Designing a minibinder for a dinoflagellate sulfhydryl oxidase

The target is a sulfhydryl oxidase from Dinophyceae, possibly a single domain of it.

Target sequence: MGAGGLLRWGSGHGDGARPRPPDRVDIGRAAWRYVHSMAAHYPKQPTACDKEDALLWLRAFVQLYPCGLCSREFVEVCSDLPPRLGSRGEYAMWWCEAHNRVRDDLSQPLYRCEMPKLLASGRAGGVIEA

Starting binder sequence: SSALRYMVRLLYSELKKSSDADDEVIVLAFEFAHELFFALRSAPKRDREEAIEPLSPKFGKILKKYGKRDNEALREAARRLQRAVRALRS

Backbone model:
Amino acid sequence: MGAGGLLRWGSGHGDGARPRPPDRVDIGRAAWRYVHSMAAHYPKQPTACDKEDALLWLRAFVQLYPCGLCSREFVEVCSDLPPRLGSRGEYAMWWCEAHNRVRDDLSQPLYRCEMPKLLASGRAGGVIEA
Amino acid sequence: SSALRYMVRLLYSELKKSSDADDEVIVLAFEFAHELFFALRSAPKRDREEAIEPLSPKFGKILKKYGKRDNEALREAARRLQRAVRALRS
């Protein structure tokens, strides 16, 4: 990585203008906010193509969110907690549970996964911890 | 950087399918795409061109479409993403 690495740029500060390149935390935060909203819009009766698209998202997410220095790889999360692609509710719940595995690895507070909130949270301004 | 290109393609595919009921989803997709394009500023020139060139006119249409909606957050997210895409071509 460059001289500031992904943690800091050459100027060594964060002034809110974001002159530094995004690091994995920035990309990950945006990705998490999107995937929870995406999952809440997953088809109620997914086709084979819908499931293939979901798997493509998972493959890309694994590459985007590789285990850094101290956390379990996301591929291991998927091995321990196989993705549930059969319905909108199961897909949204799976993403919430998978995100909690990452939160736990990072010693972050866990989110209480409740189906009604998950299905509303990305669309109507519901609260999702990113 | 192949992951970044892959994610941009997937986001485009989702944005192409979006409806009016999904303004909040579209904002989040634009914000995610913005972070991906912003990250590409540090990538080799080839990676930037491969991510932008095949999708640039198509993103222009999507950004114009959603930039006309009566939703300030969506218009702002679209403008920010458009600026990020243009900066990669400079």
């Amino acid at each position: 990585m460059g001289a500031g690495g992904l943690l800091r740029w050459g100027s060594g500060h964060g002034d809110g203008a974001r002159p530094r390149p995004p690091d994995r935390v920035d990309i990950g935060r945006a990705a998490w906010r999107y995937v929870h909203s995406m999952a809440a819009h997953y088809p109620k009766q997914p086709t084979a193509c819908d499931k293939e698209d979901a798997l493509l998202w998972l493959r890309a997410f694994v590459q985007l969110y590789p285990c850094g220095l101290c956390s379990r790889e996301f591929v291991e999360v998927c091995s321990d907690l196989p993705p549930r692609l059969g319905s909108r509710g199961e897909y949204a719940m799976w993403w919430c549970e998978a995100h909690n595995r990452v939160r736990d690895d990072l010693s972050q507070p866990l989110y209480r996964c409740e189906m009604p909130k998950l299905l509303a949270s990305g669309r109507a301004g519901g609260v999702i911890e990113a | 950087s192949s992951a970044l290109r892959y994610m941009v393609r997937l986001l485009y595919s989702e944005l192409k399918k979006s409806s009016d009921a999904d303004d909040e989803v579209i904002v989040l997709a634009f914000e995610f795409a913005h972070e991906l394009f912003f990250a590409l500023r540090s990538a080799p020139k080839r990676d930037r061109e491969e991510a932008i060139e095949p999708l640039s006119p198509k993103f222009g249409k999507i950004l114009k479409k959603y930039g006309k909606r009566d939703n300030e957050a969506l218009r702002e997210a679209a403008r920010r993403l458009q600026r990020a895409v243009r900066a990669l071509r400079s």

Every structure and every verdict on binding here comes from computation, not from experiment.

We begin with S42F, in the binder's second helix, and predicted affinity increases. The serine only grazes the target's P21, whereas phenylalanine rests against both P21 and P22. Proline rings make good partners for an aromatic face, which probably explains the gain. We keep F42.

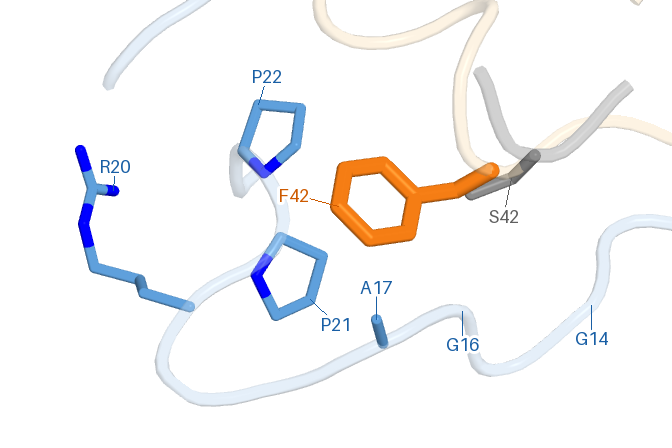
S42F near the target's R20, P21 and P22, with the old side chain gray, the new one orange and target residues blue. Dashes in these pictures mark polar contacts in a single prediction; the text goes by what most predictions agree on, which may be fewer bonds.

Now we add Y6Q, L10V and L74I together, and computed binding goes up. On the first helix, Q6 only brushes the target's A60 and Q63, where tyrosine leaned on A60. Position 10 trades the target's L56 for A60 while keeping W57, and position 74 stays out of contact. Salt bridges also appear from binder K17 to target D50 and from binder E35 to target R18. Smaller side chains may let the helix settle better, but no one change can take the credit. All three carry forward.

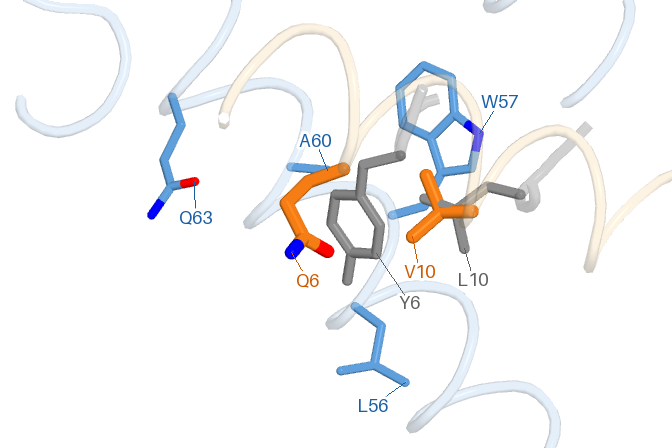
L10V and Y6Q with the target's L56, W57, A60 and Q63.

The mutant with M7F and S13R is a far poorer predicted binder. The binder's M7 nestles among the target's W57, A60, F61 and L64, while phenylalanine reaches only W57 and L64. R13 gains a salt bridge to target D53, but binder L4 and V10 lose hydrophobic contacts. Perhaps the rigid ring props the helix away from this patch. We keep neither change.

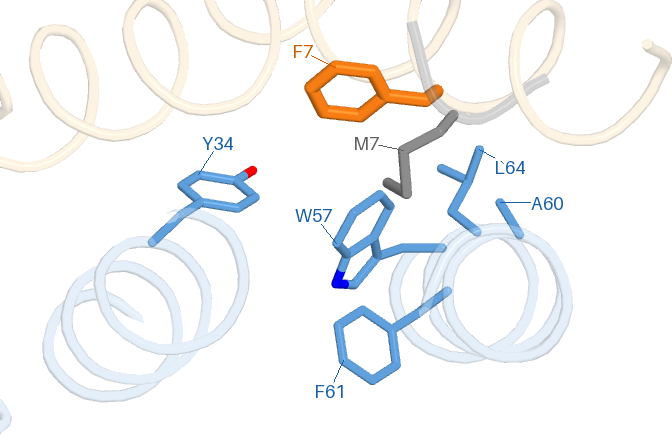
M7F with the target's Y34, W57, A60, F61 and L64.

With A78I, predicted affinity decreases sharply. Neither residue at this fourth-helix position makes steady contact with the target, yet the bridge from binder K17 to target D50 disappears. The larger side chain might disturb the binder's own fold, though the contacts leave that open. Alanine stays.

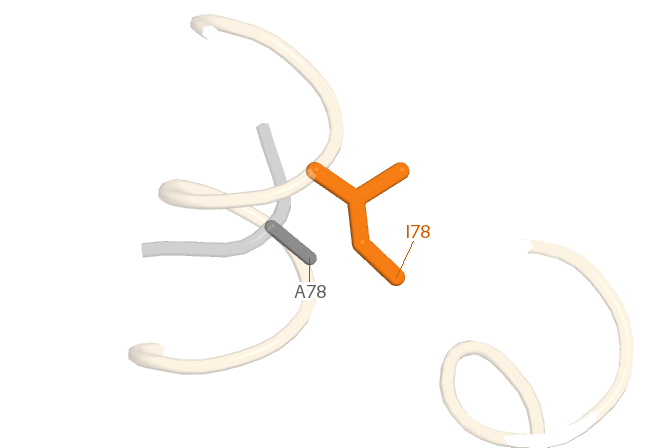
A78I, with no target residue close enough to be drawn.

V10H is disfavored by the calculation. Valine touches the target's W57 and A60; histidine keeps W57, leaves A60 and hydrogen bonds to Y34. Meanwhile, binder K17 loses target D50, and binder F32 loses target L64. A polar ring seems a poor fit for this greasy spot, even with a new hydrogen bond, so we retain valine.

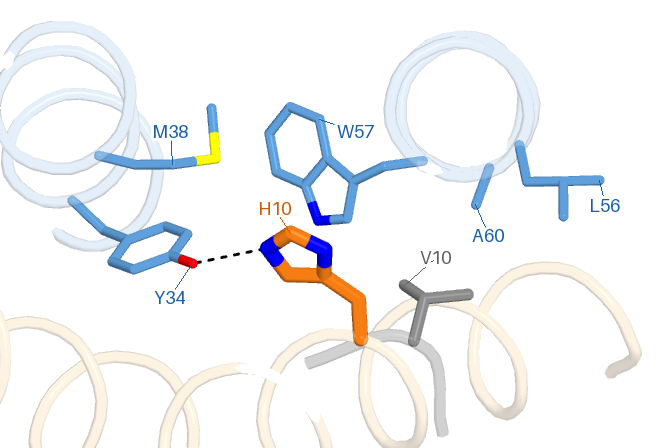
V10H with the target's Y34, M38, L56, W57 and A60.

Next comes F38I, and computed binding is essentially unchanged. Phenylalanine lies against the target's R18 and P22, isoleucine against P22 alone, and the binder's F42 shifts from P22 toward R20. Apparently this second-helix position can do without a ring. The best design so far stands.

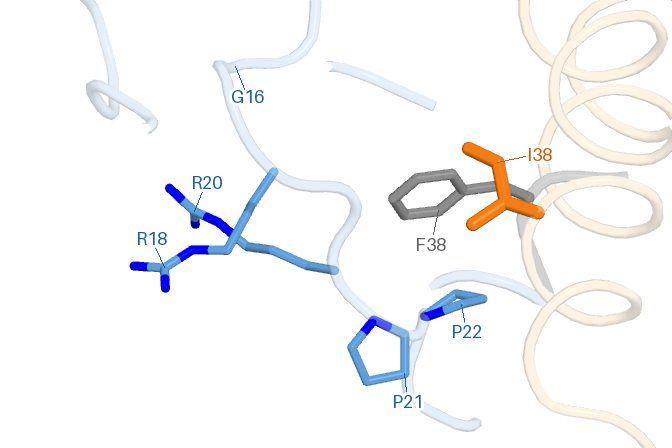
F38I with the target's R18, R20, P21 and P22.

For A29F, computed binding goes down steeply. Both side chains meet the target's Y34, but with phenylalanine here, binder L11 loses Y34 and binder K17 loses D50. My reading is that the ring crowds a tight space and displaces the first helix. We stay with alanine.

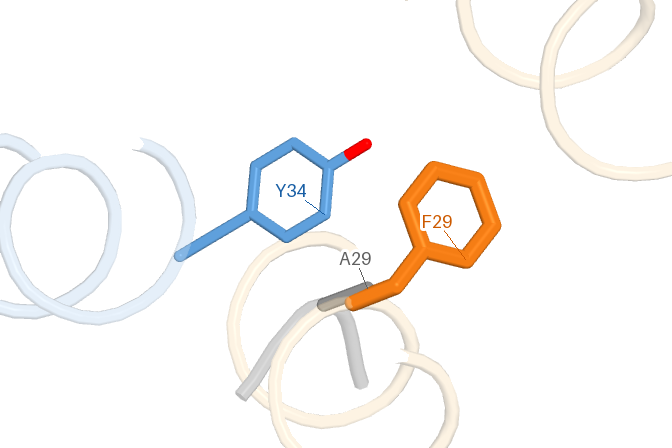
A29F beside the target's Y34.

Combining S18Y with F38K gives a better predicted binder. S18, in the loop after the binder's first helix, has no lasting target contact, but tyrosine hydrogen bonds to the target's Y34 and leans on H41. Nearby, binder D22 gains a backbone hydrogen bond to H41, and binder V25 meets Y34. K38 gives up the target's R18 and hardly reaches P22, and binder E35 loses its bridge to R18. The tyrosine looks the likelier source of the gain, although it is not tested alone. Both changes join the best design so far.

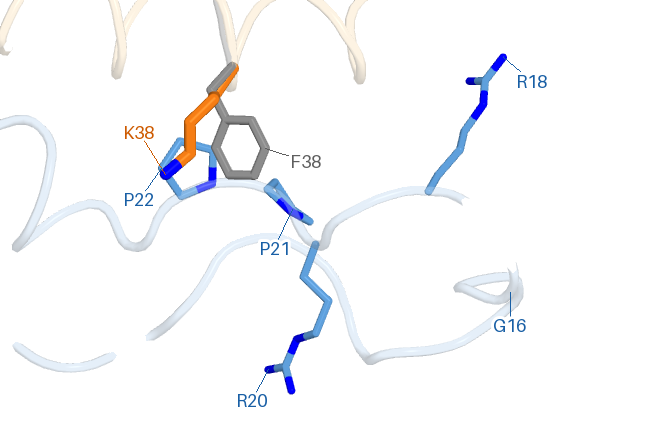
F38K with the target's R18, R20, P21 and P22.

A21D, A29G and E49R together leave predicted affinity about level. Binder position 21 loses a faint touch on the target's H41, and D22 loses its backbone bond there. Glycine at 29 only skims target Y34, and position 49, in the third helix, remains out of contact. Shrinking position 29 appears easier to tolerate than enlarging it. None of these is kept.

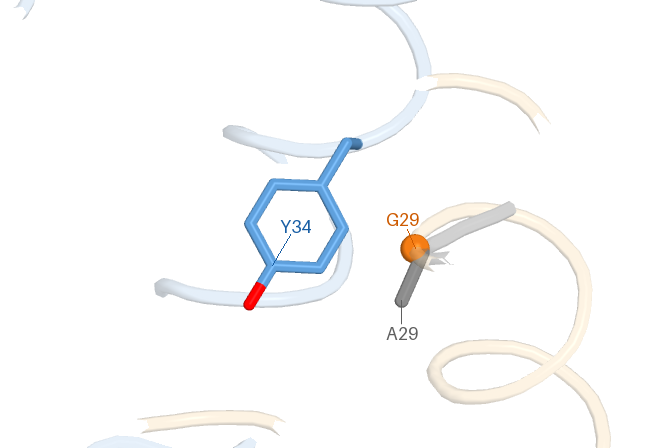
A29G beside the target's Y34.

When we try M7F alone, predicted affinity decreases. Again the ring holds the target's W57 and L64 but misses A60 and F61. Binder L11 loses target Y34, and binder E14 loses both its hydrogen bond to Y34 and its contact with M38. Flexible methionine presumably follows this uneven surface better, and it stays.

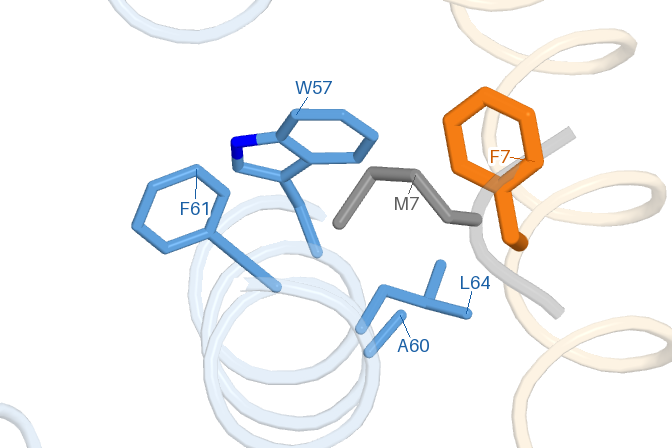
M7F with the target's W57, A60, F61 and L64.

Reversing a charge with E24R makes little difference to computed binding. The glutamate, early in the second helix, forms a salt bridge with the target's R123; arginine loses it and sits near the like-charged R33. That sounds costly, so the bridge probably contributes little, as is common for exposed ion pairs. We leave E24 in place.

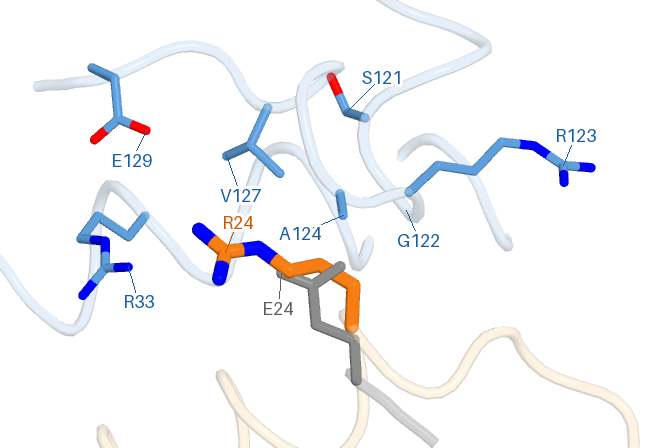
E24R with target residues including R33, R123, V127 and E129.

The pair E24M and A73E is neither favored nor disfavored by the calculation. Methionine exchanges the bridge to target R123 for contacts with G122 and V127, and binder L28 also reaches V127. Position 73 has no steady target partner either way, while binder D22 loses its backbone bond to target H41. Gains and losses may simply cancel, and we pass on both changes.

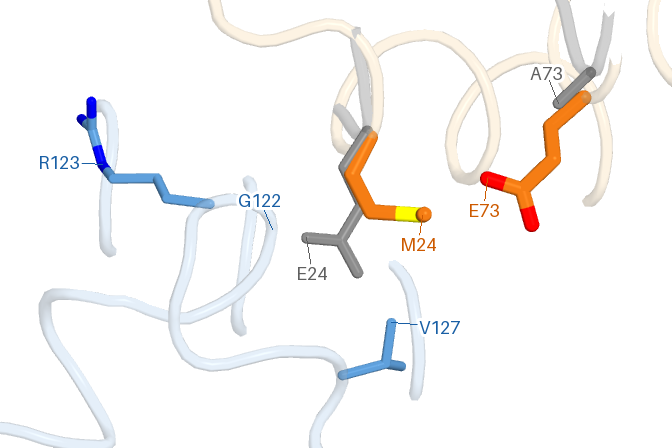
E24M and A73E, with the target's G122, R123 and V127.

With E14M and R46E, we get a much poorer predicted binder. E14, on the first helix, hydrogen bonds to the target's Y34 and W57 and lies against them and M38. Methionine preserves the packing but cannot replace those bonds, and binder Y18 and D22 lose their bonds to target Y34 and H41. Position 46 has no steady target contact, which points suspicion at position 14 without proving it. Both changes are dropped.

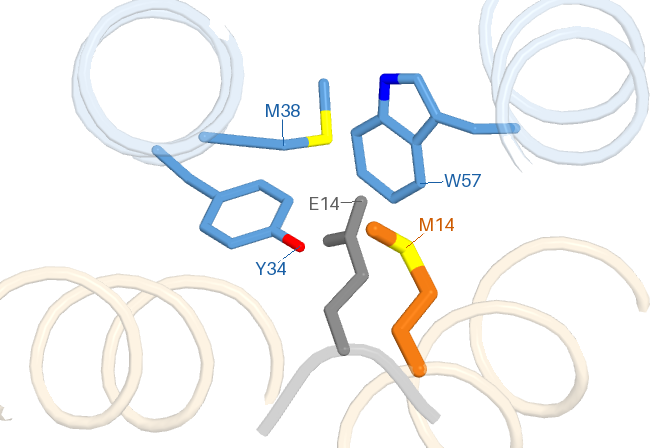
E14M with the target's Y34, M38 and W57.

Computed binding goes down for L4V with Y18I. The shorter V4 scarcely reaches the target's L64, on which leucine rests. I18 gives up both the hydrogen bond to target Y34 and the contact with H41, and binder D22 and V25 lose interactions with that same pair. Either change could be responsible, and we keep L4 and Y18.

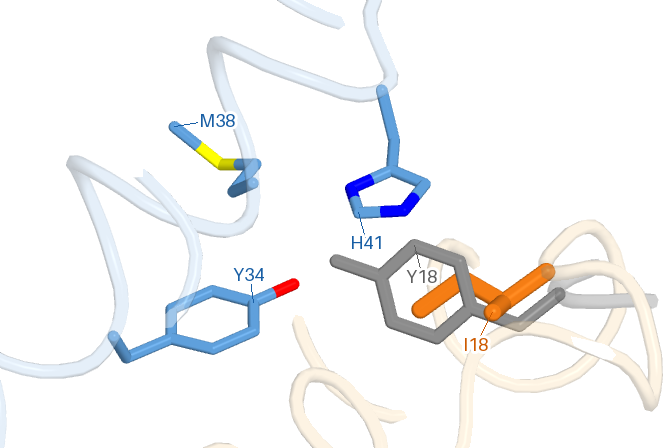
Y18I with the target's Y34, M38 and H41.

A21D with E50R leaves predicted affinity much where it is. Aspartate gives up alanine's slight contact with target H41, and position 50 makes no steady contact before or after. Binder D22 again loses its backbone bond to H41, suggesting that this bond is dispensable. We adopt neither change.

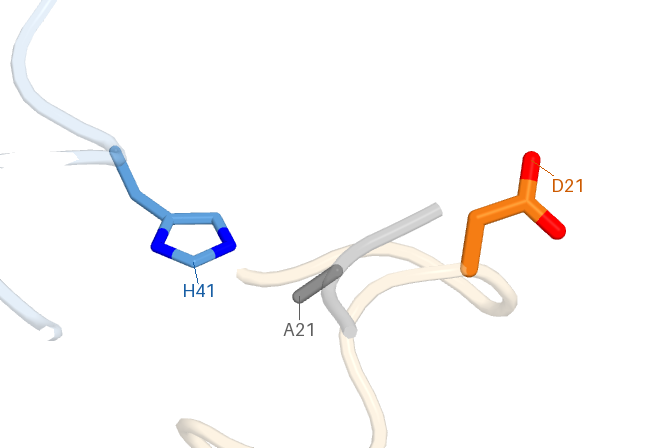
A21D near the target's H41.

Now take E24M with R89S, for which computed binding holds roughly steady. Methionine again swaps the target's R123 for G122 and V127, while position 89, at the binder's far end, stays off the target. Position 24 appears to accept acidic, basic and nonpolar side chains alike. The best design so far is unchanged.

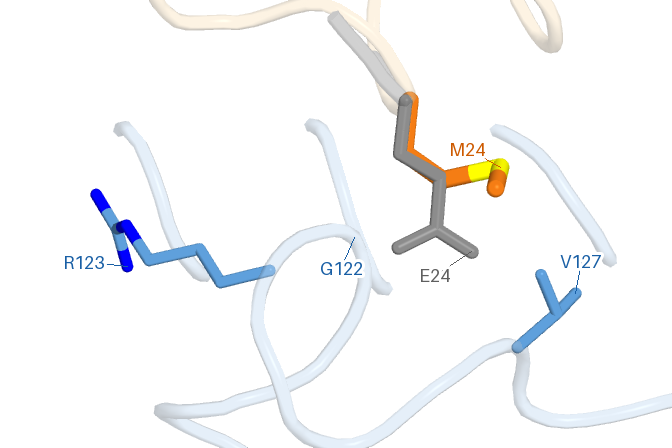
E24M with the target's G122, R123 and V127.

E14I, by itself, is strongly disfavored by the calculation. Isoleucine still touches the target's Y34 and W57, but hydrogen bonds to neither and loses M38. Binder L11 loses its contact with Y34, and the bonds from binder Y18 and D22 go too. Together with the methionine mutant, this suggests that a nonpolar side chain cannot stand in for glutamate, whose carboxylate can accept bonds from a tyrosine hydroxyl and a tryptophan NH. E14 stays.

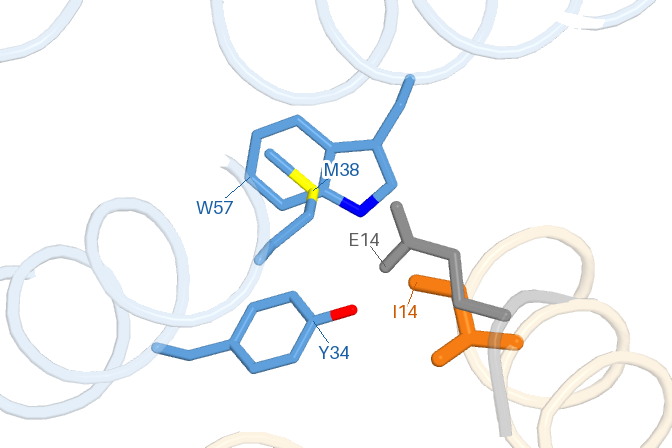
E14I with the target's Y34, M38 and W57.

On its own, A21D is about as good a predicted binder as the best design so far. The light touch on target H41 goes, and binder D22 gains a hydrogen bond to H41. Curiously, binder E14 loses its bonds to target Y34 and W57 in this model at no evident cost, so those bonds may not be the whole reason glutamate is preferred. We keep alanine.

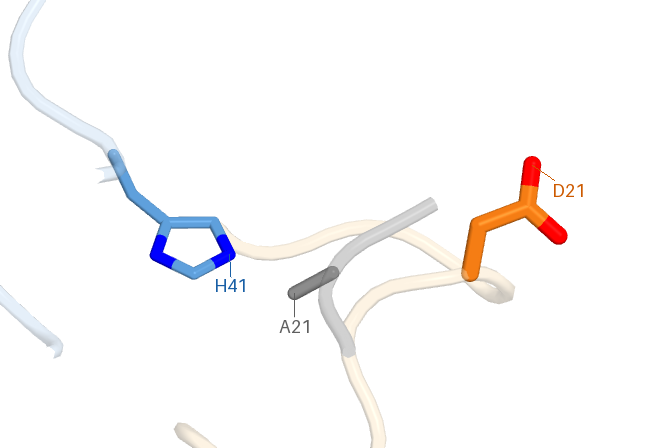
A21D beside the target's H41.

We return to M7F with S13R, now with Y18 and K38 present, and predicted affinity decreases. F7 once more misses the target's A60 and F61, and binder L4, L11 and E14 lose contacts with target L64, Y34 and M38, respectively. R13 bridges to target D53, but since M7F alone also falls short, the bridge evidently fails to rescue it. Both changes are discarded.

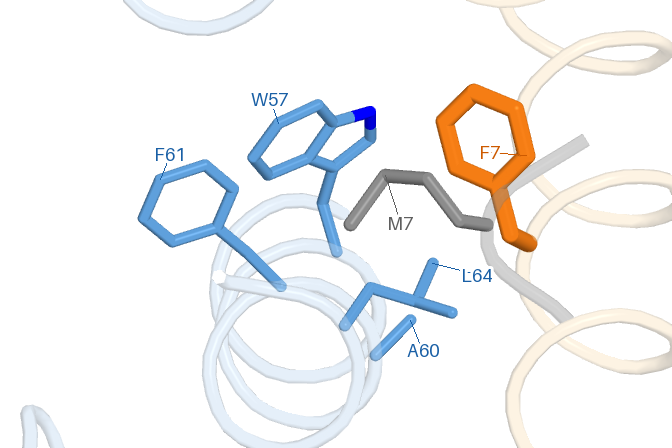
M7F among the target's W57, A60, F61 and L64.

The best design overall carries Y6Q, L10V, S18Y, F38K, S42F and L74I. It is a far better predicted binder than the starting design, and its interface is modelled with confidence.

Final binder sequence: SSALRQMVRVLYSELKKYSDADDEVIVLAFEFAHELFKALRFAPKRDREEAIEPLSPKFGKILKKYGKRDNEAIREAARRLQRAVRALRS

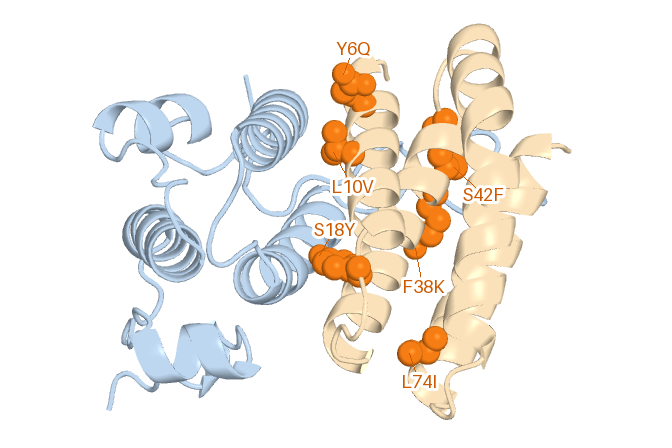
The final complex, with the target pale blue, the binder pale orange and the side chains that differ from the start as orange spheres.

So what does this target want? The predictions favor nonpolar cover for its W57, A60, F61 and L64, supplied by a flexible methionine at binder position 7 alongside L4, V10, F32 and L36. Around the target's Y34, they favor glutamate at 14, a small residue at 29 and probably tyrosine at 18, with binder L11, V25 and L28 completing the packing. For the target's proline-rich loop, they favor an aromatic ring at 42. Binder K17 pairs with target D50 and D53, and several poorer mutants lose the D50 bridge.

Binder positions 21, 24 and 38 look permissive. What the predictions warn against is a rigid ring at 7 or 29, histidine at 10, a nonpolar replacement at 14, and isoleucine at 78, even though that position lies off the interface. They also suggest that a new salt bridge or hydrogen bond is a poor trade when it comes with the loss of snug packing.